Target, a flavodoxin-like domain-containing protein from Methanomassiliicoccales: MKTLVTYLSLTGNTKKIAEAIYETISEEKEIKPLAEVKDLDDYNFVFIGFPVHQSGPPAKAKKFIESKAKGRKIALFVTHASPPGVPFLEPILVKCKVIADGSDLVGFFNCQGVLAQQVADMLLKMDDPKFQEFGKMRHTTVGHPNAEEVENARIFAKEIIKKI

Starting antibody Fv, numbered sequentially along each chain: VH: EVQLQQSGAELVKPGASVKLSCTASGFTFTYYYAHWVKQRPEQGLEWIGRIDQGIGDIRYDPKFQGKATITADTSSNSAYLQVSSLTSEDTAVYYCARSPYLALGMHYWGQGTSVTVSS VL: DIQMTQTTSSLSASLGDRVTISCRASQDIYNFLNWYQQKPDGTVKLLIYYASSLYSGVPSRFSGSGSGTDYSLTISNLEQEDVATYFCQQTLDDVWTFGGGTKLEIK

All structures and binding outcomes here were computed predictions, and none was measured experimentally.

## Mutant 1

VL Tyr30Phe with VL Phe32Trp, both in CDR-L1, ranked far lower than the starting design. VL Tyr30 had lain against target Val94 and Val98 and hydrogen-bonded to Asp101, while VL Phe32 had covered target Pro91, Val94 and Lys95. The mutant could not be placed reliably, so the missing hydroxyl and the larger ring remained only possible causes.

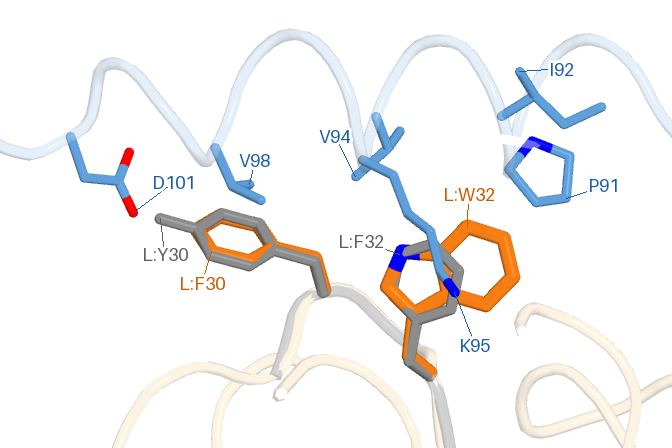
VL Tyr30Phe and Phe32Trp laid onto the earlier pose, with old side chains in gray, new ones in orange and target residues, including Val94, Val98 and Asp101, in blue. Here and below, any dashes link polar atoms that lie close in one sampled model; some don't hold up in repeat predictions, and the text doesn't count them.

## Mutant 2

The predicted effect of VH Phe27Lys with VL Phe32Met was negative. VH Phe27, in CDR-H1, had only grazed target Asp127, whereas VL Phe32 had rested on a target helix. Both mutations replaced a flat ring with a flexible chain, but no dependable pose emerged to show which mattered.

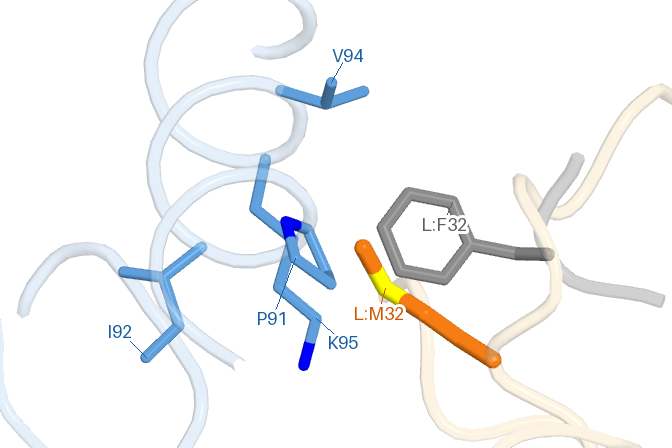
VL Phe32Met beside target Pro91, Ile92, Val94 and Lys95.

## Mutant 3

With VH Tyr31Gln and VH Tyr33Asn in CDR-H1, predicted affinity decreased sharply. VH Tyr31 had packed against target Met122 and Lys125, and VH Tyr33 had lightly touched target Gln54. The new pose was uncertain, although the polar amides may have been poor substitutes for aromatic surface.

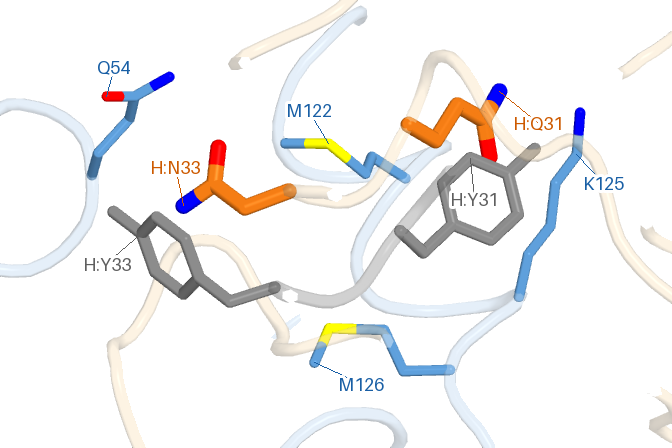
VH Tyr31Gln and Tyr33Asn with target Gln54, Met122, Lys125 and Met126.

## Mutant 4

Combining VH Leu104Pro in CDR-H3 with VL Leu92Asp in CDR-L3 gave a much poorer predicted binder. The leucines had met target Phe88 and Val98, respectively, and the mutant had no reliable pose. Proline may have distorted its loop, or aspartate may have brought a charge against a nonpolar patch.

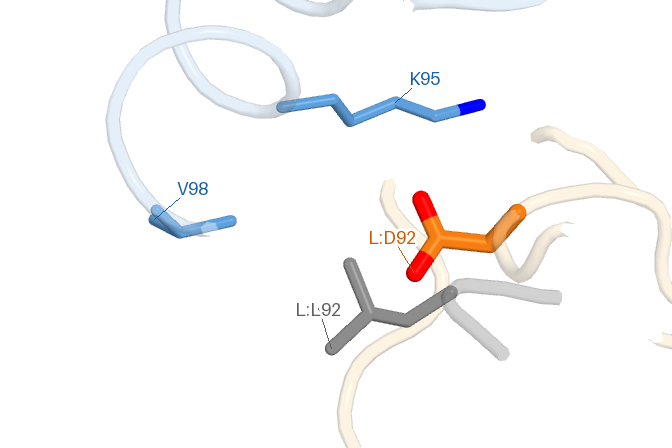
VL Leu92Asp near target Lys95 and Val98.

## Mutant 5

VH Ala103Pro ranked higher than the starting design and became the best design so far. The CDR-H3 alanine had only brushed target Ser55 and Lys95, whereas proline settled against target Phe88 and Pro91. Its ring probably supplied useful nonpolar surface and may also have stiffened the loop.

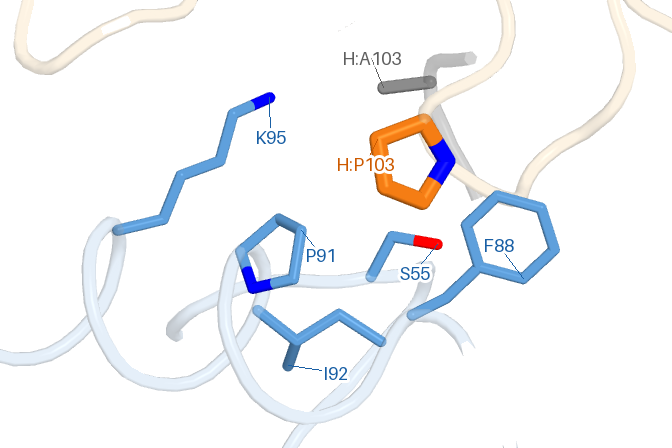
VH Ala103Pro among target Ser55, Phe88, Pro91, Ile92 and Lys95.

## Mutant 6

VL Leu92Phe had a strongly negative predicted effect relative to the best design so far. The leucine had made only marginal contact with target Lys95 and Val98, and the mutant could not be positioned with confidence. Such light contacts did not explain the size of the loss, though a rigid ring may have lacked room.

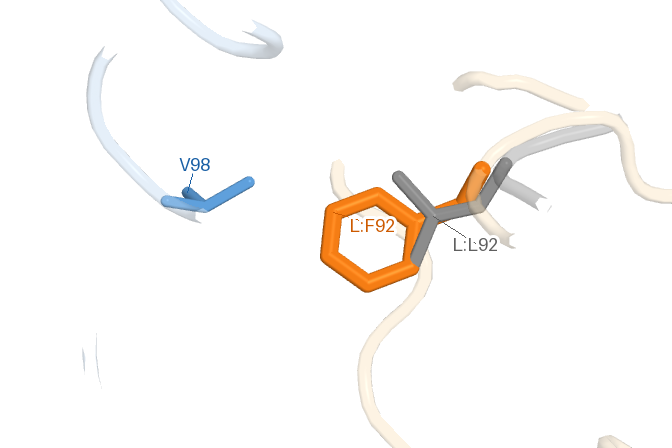
VL Leu92Phe next to target Val98.

## Mutant 7

Predicted affinity decreased greatly with VH Tyr31Trp and VL Phe32Thr. VH Tyr31 had lain across target Met122, Lys125 and Met126, and VL Phe32 across target Pro91, Val94 and Lys95. No trustworthy pose was obtained. Tryptophan may have crowded the first patch, or the small threonine may have left the second uncovered.

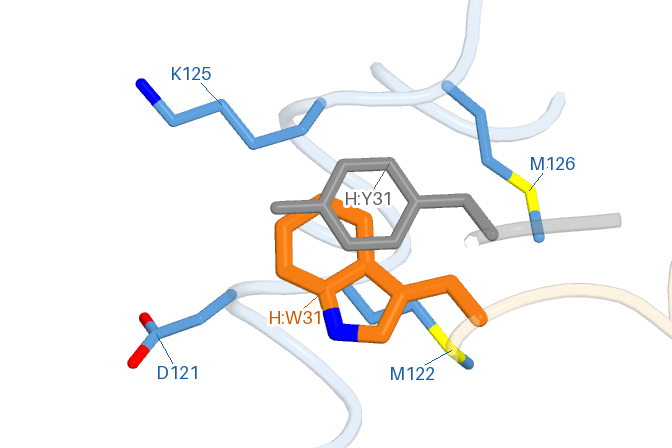
VH Tyr31Trp with target Asp121, Met122, Lys125 and Met126.

## Mutant 8

VL Tyr50Gln, in CDR-L2, produced a poorer predicted binder. Glutamine still met target Pro91, but the pose moved. VH Tyr31 exchanged target Lys125 for Gln118, VH Tyr32 and Pro100 reached target Met122, and VH Tyr32 lost its hydrogen bonds to target Asp127. The ring at VL 50 therefore appeared to help orient the whole antibody.

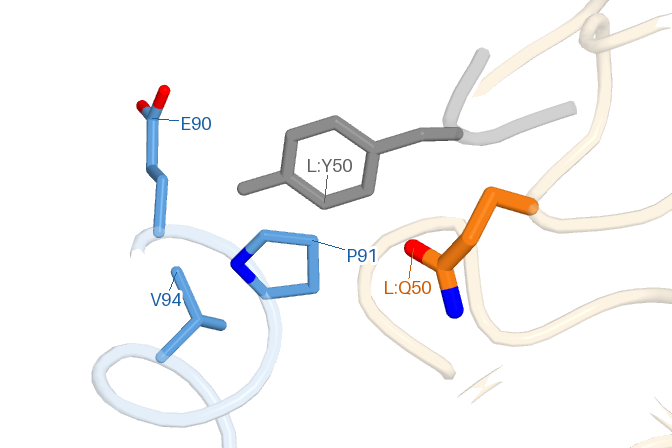
VL Tyr50Gln beside target Glu90, Pro91 and Val94.

## Mutant 9

VH Tyr31Val with VH Tyr101Thr increased predicted affinity, and both mutations were carried forward. Valine preserved the packing against target Met122, Lys125 and Met126. In CDR-H3, threonine kept the backbone hydrogen bond to target Ser55 but gave up contact with Met122, while VH Pro103 gained target Ile92. The smaller side chains may have let the loops seat more closely, although neither mutation was tested alone.

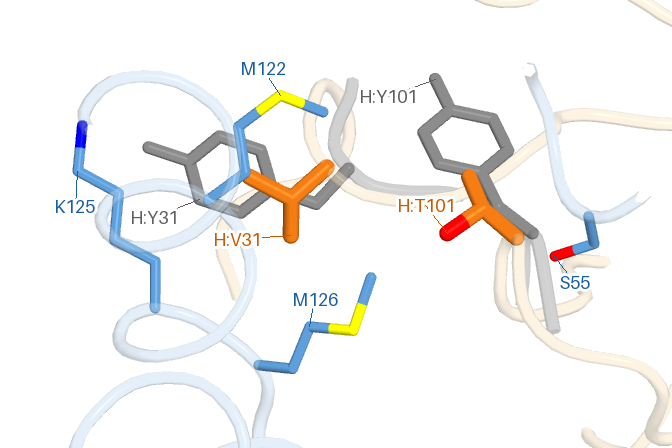
VH Tyr31Val and Tyr101Thr with target Ser55, Met122, Lys125 and Met126.

## Mutant 10

VH His107Asn ranked about level with the best design so far and was not retained. Neither residue at this CDR-H3 position made persistent contact with the target, which probably explained the neutral result.

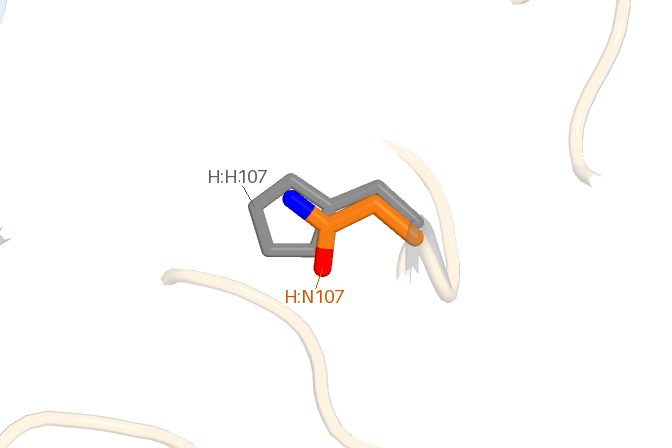
VH His107Asn, with no target residue close enough to be drawn.

## Mutant 11

VH Pro100Tyr with VH Leu102His, both in CDR-H3, ranked far lower. Both original residues had leaned on target Phe131, and the leucine had also met target Phe88 and hydrogen-bonded through its backbone to Ser55. The mutant's placement was uncertain. Removing proline may have loosened the loop, or the more polar histidine may have suited the aromatic patch poorly.

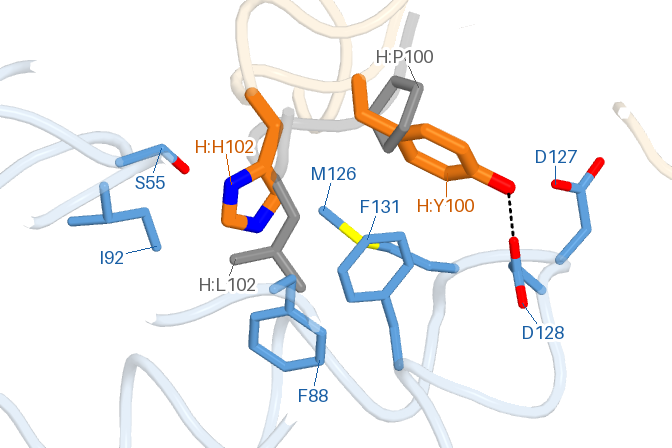
VH Pro100Tyr and Leu102His near target Ser55, Phe88, Met126 and Phe131.

## Mutant 12

The reversion VH Val31Tyr, together with VH Tyr32Asp, had a negative predicted effect. In a shifted pose, VH Tyr31 met target Val119 and Met122, while VH Asp32 lost the former packing against target Met126 and the hydrogen bonds to Asp127. The salt bridge from VH Arg98 to target Asp127 also disappeared.

New contacts from VH Pro100, Leu104 and Tyr108 to target Met126, Phe131 and Asp127, respectively, did not compensate. Repulsion between the introduced carboxylate and target Asp127 was a plausible cause.

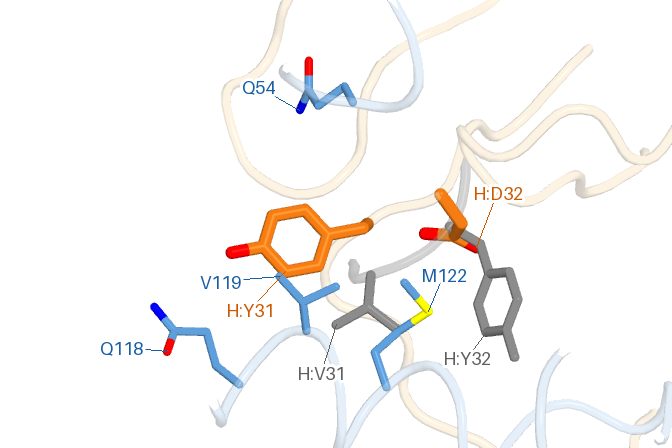
VH Val31Tyr and Tyr32Asp, with the old binder laid onto the new pose, near target Gln54, Gln118, Val119 and Met122.

## Mutant 13

VH Asp57Met with VH Leu102Phe left predicted affinity essentially unchanged, and neither was kept. VH 57, in CDR-H2, had no stable target contact in either form. Phenylalanine preserved the leucine's interactions with target Ser55, Phe88 and Phe131 and also reached Ile92, Leu123 and Phe134. The site evidently had room for a ring, but the added packing brought this pair no net gain.

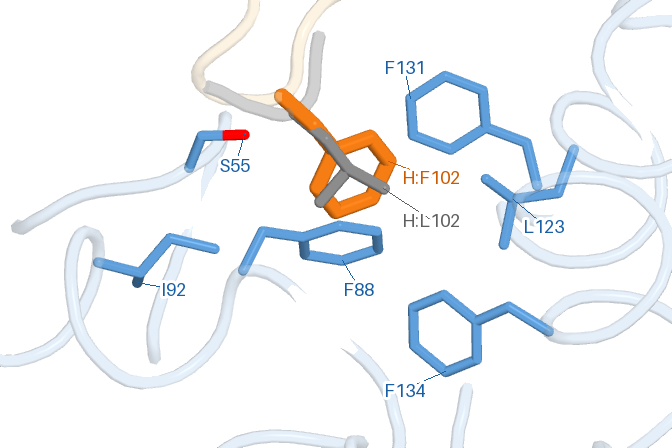
VH Leu102Phe among target Phe88, Ile92, Leu123, Phe131 and Phe134.

## Mutant 14

The predicted effect of VH Arg50Gln with VL Thr91Trp was neutral, so the best design so far stood. VH 50, in CDR-H2, made no lasting target contact before or after. In CDR-L3, VL 91 kept its backbone hydrogen bond to target Lys95, and VL Leu92 gained packing against target Val98. A main-chain bond needs no particular side chain, which may explain why tryptophan was tolerated.

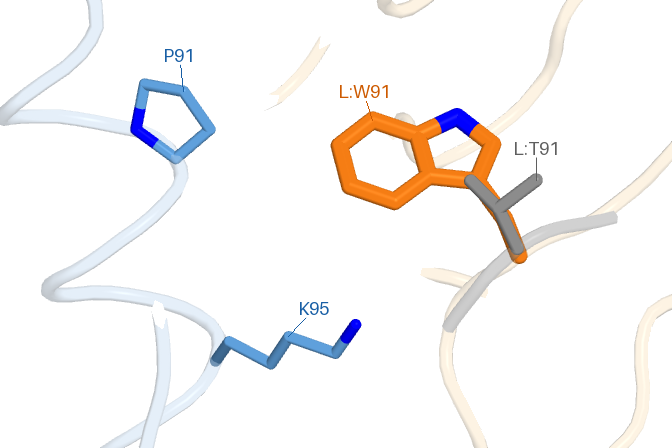
VL Thr91Trp beside target Pro91 and Lys95.

## Mutant 15

VH Thr28Asp with VH Leu102Tyr gave a better predicted binder, which became the best design so far. VH 28, in CDR-H1, went from no stable contact to grazing target Lys125. Tyrosine stayed against target Phe88 and Phe131 without the backbone hydrogen bond to Ser55, and VH Leu104 regained contact with target Phe88. Charge attraction to the lysine or a better aromatic fit could have helped, but their contributions were not separated.

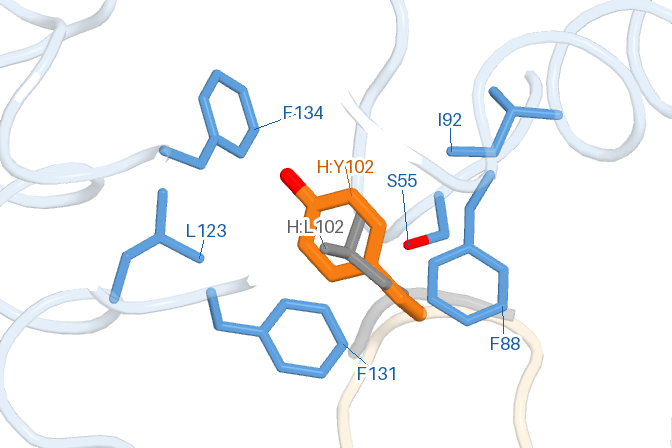
VH Leu102Tyr with target Ser55, Phe88, Ile92, Phe131 and Phe134.

## Mutant 16

VH Tyr32Val with VH Tyr102Asn ranked far lower. Valine lost the tyrosine's hold on target Met126 and Asp127, while asparagine left target Phe88 and Phe131 for packing and a backbone hydrogen bond with Ser55. As the pose moved, VH Val31 traded target Lys125 for Gln118, VH Ile55 traded target Gln54 for His53, VH Tyr33 met target Gln54, and the VH Arg98 salt bridge broke. Removing both rings probably deprived the heavy chain of its anchorage.

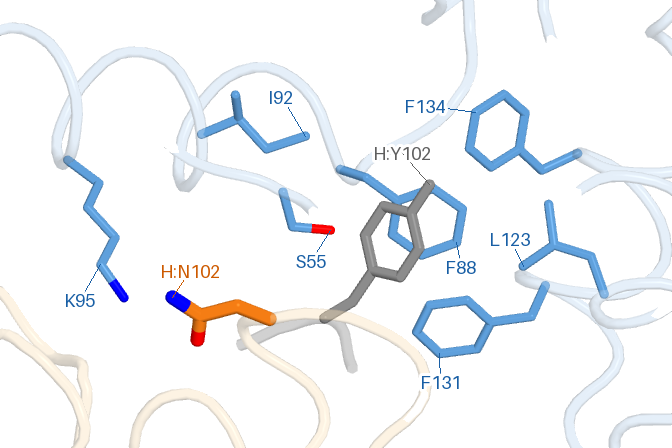
VH Tyr102Asn near target Ser55, Phe88, Lys95 and Phe131.

## Final design

Mutant 15 was the best overall and ranked far higher than the starting design. It carried VH Thr28Asp, Tyr31Val, Tyr101Thr, Leu102Tyr and Ala103Pro, with VL unchanged.

Final sequence: VH: EVQLQQSGAELVKPGASVKLSCTASGFDFTVYYAHWVKQRPEQGLEWIGRIDQGIGDIRYDPKFQGKATITADTSSNSAYLQVSSLTSEDTAVYYCARSPTYPLGMHYWGQGTSVTVSS VL: DIQMTQTTSSLSASLGDRVTISCRASQDIYNFLNWYQQKPDGTVKLLIYYASSLYSGVPSRFSGSGSGTDYSLTISNLEQEDVATYFCQQTLDDVWTFGGGTKLEIK

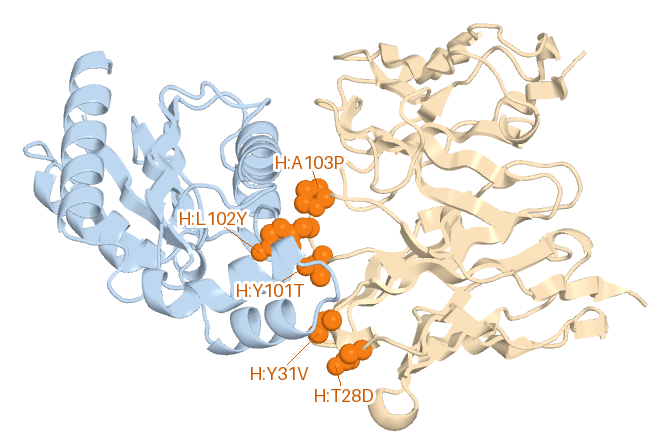
The whole final complex, with the target in pale blue, the binder in pale orange and side chains that differ from the start as orange spheres.

## What the predictions favored

The predictions favored a largely nonpolar CDR-H3 surface, formed by VH Tyr102, Pro103 and Leu104, against target Phe88, Ile92 and Phe131. Proline at VH 103 was the only gain traced to a single mutation. VH 102 accepted leucine, phenylalanine or tyrosine, whereas pairs containing histidine or asparagine there ranked far lower. Compact side chains sufficed at VH 31, against target Met122, Lys125 and Met126, and at VH 101, whose backbone bonded to target Ser55.

Target Asp127 was best served by hydrogen bonds from VH Tyr32 and a salt bridge from VH Arg98, and every shifted pose that lost either ranked lower. Along the target helix from Pro91 to Val98, the predictions favored the original aromatic residues VL Tyr30, Phe32 and Tyr50, although only the last was tested alone.

Changes to avoid included phenylalanine at VL 92, glutamine at VL 50 and, on the evidence of paired mutations, aspartate at VH 32 or VL 92. Extra bulk was no guarantee of higher predicted affinity, and the favored designs refined the nonpolar fit while preserving the interactions with target Asp127.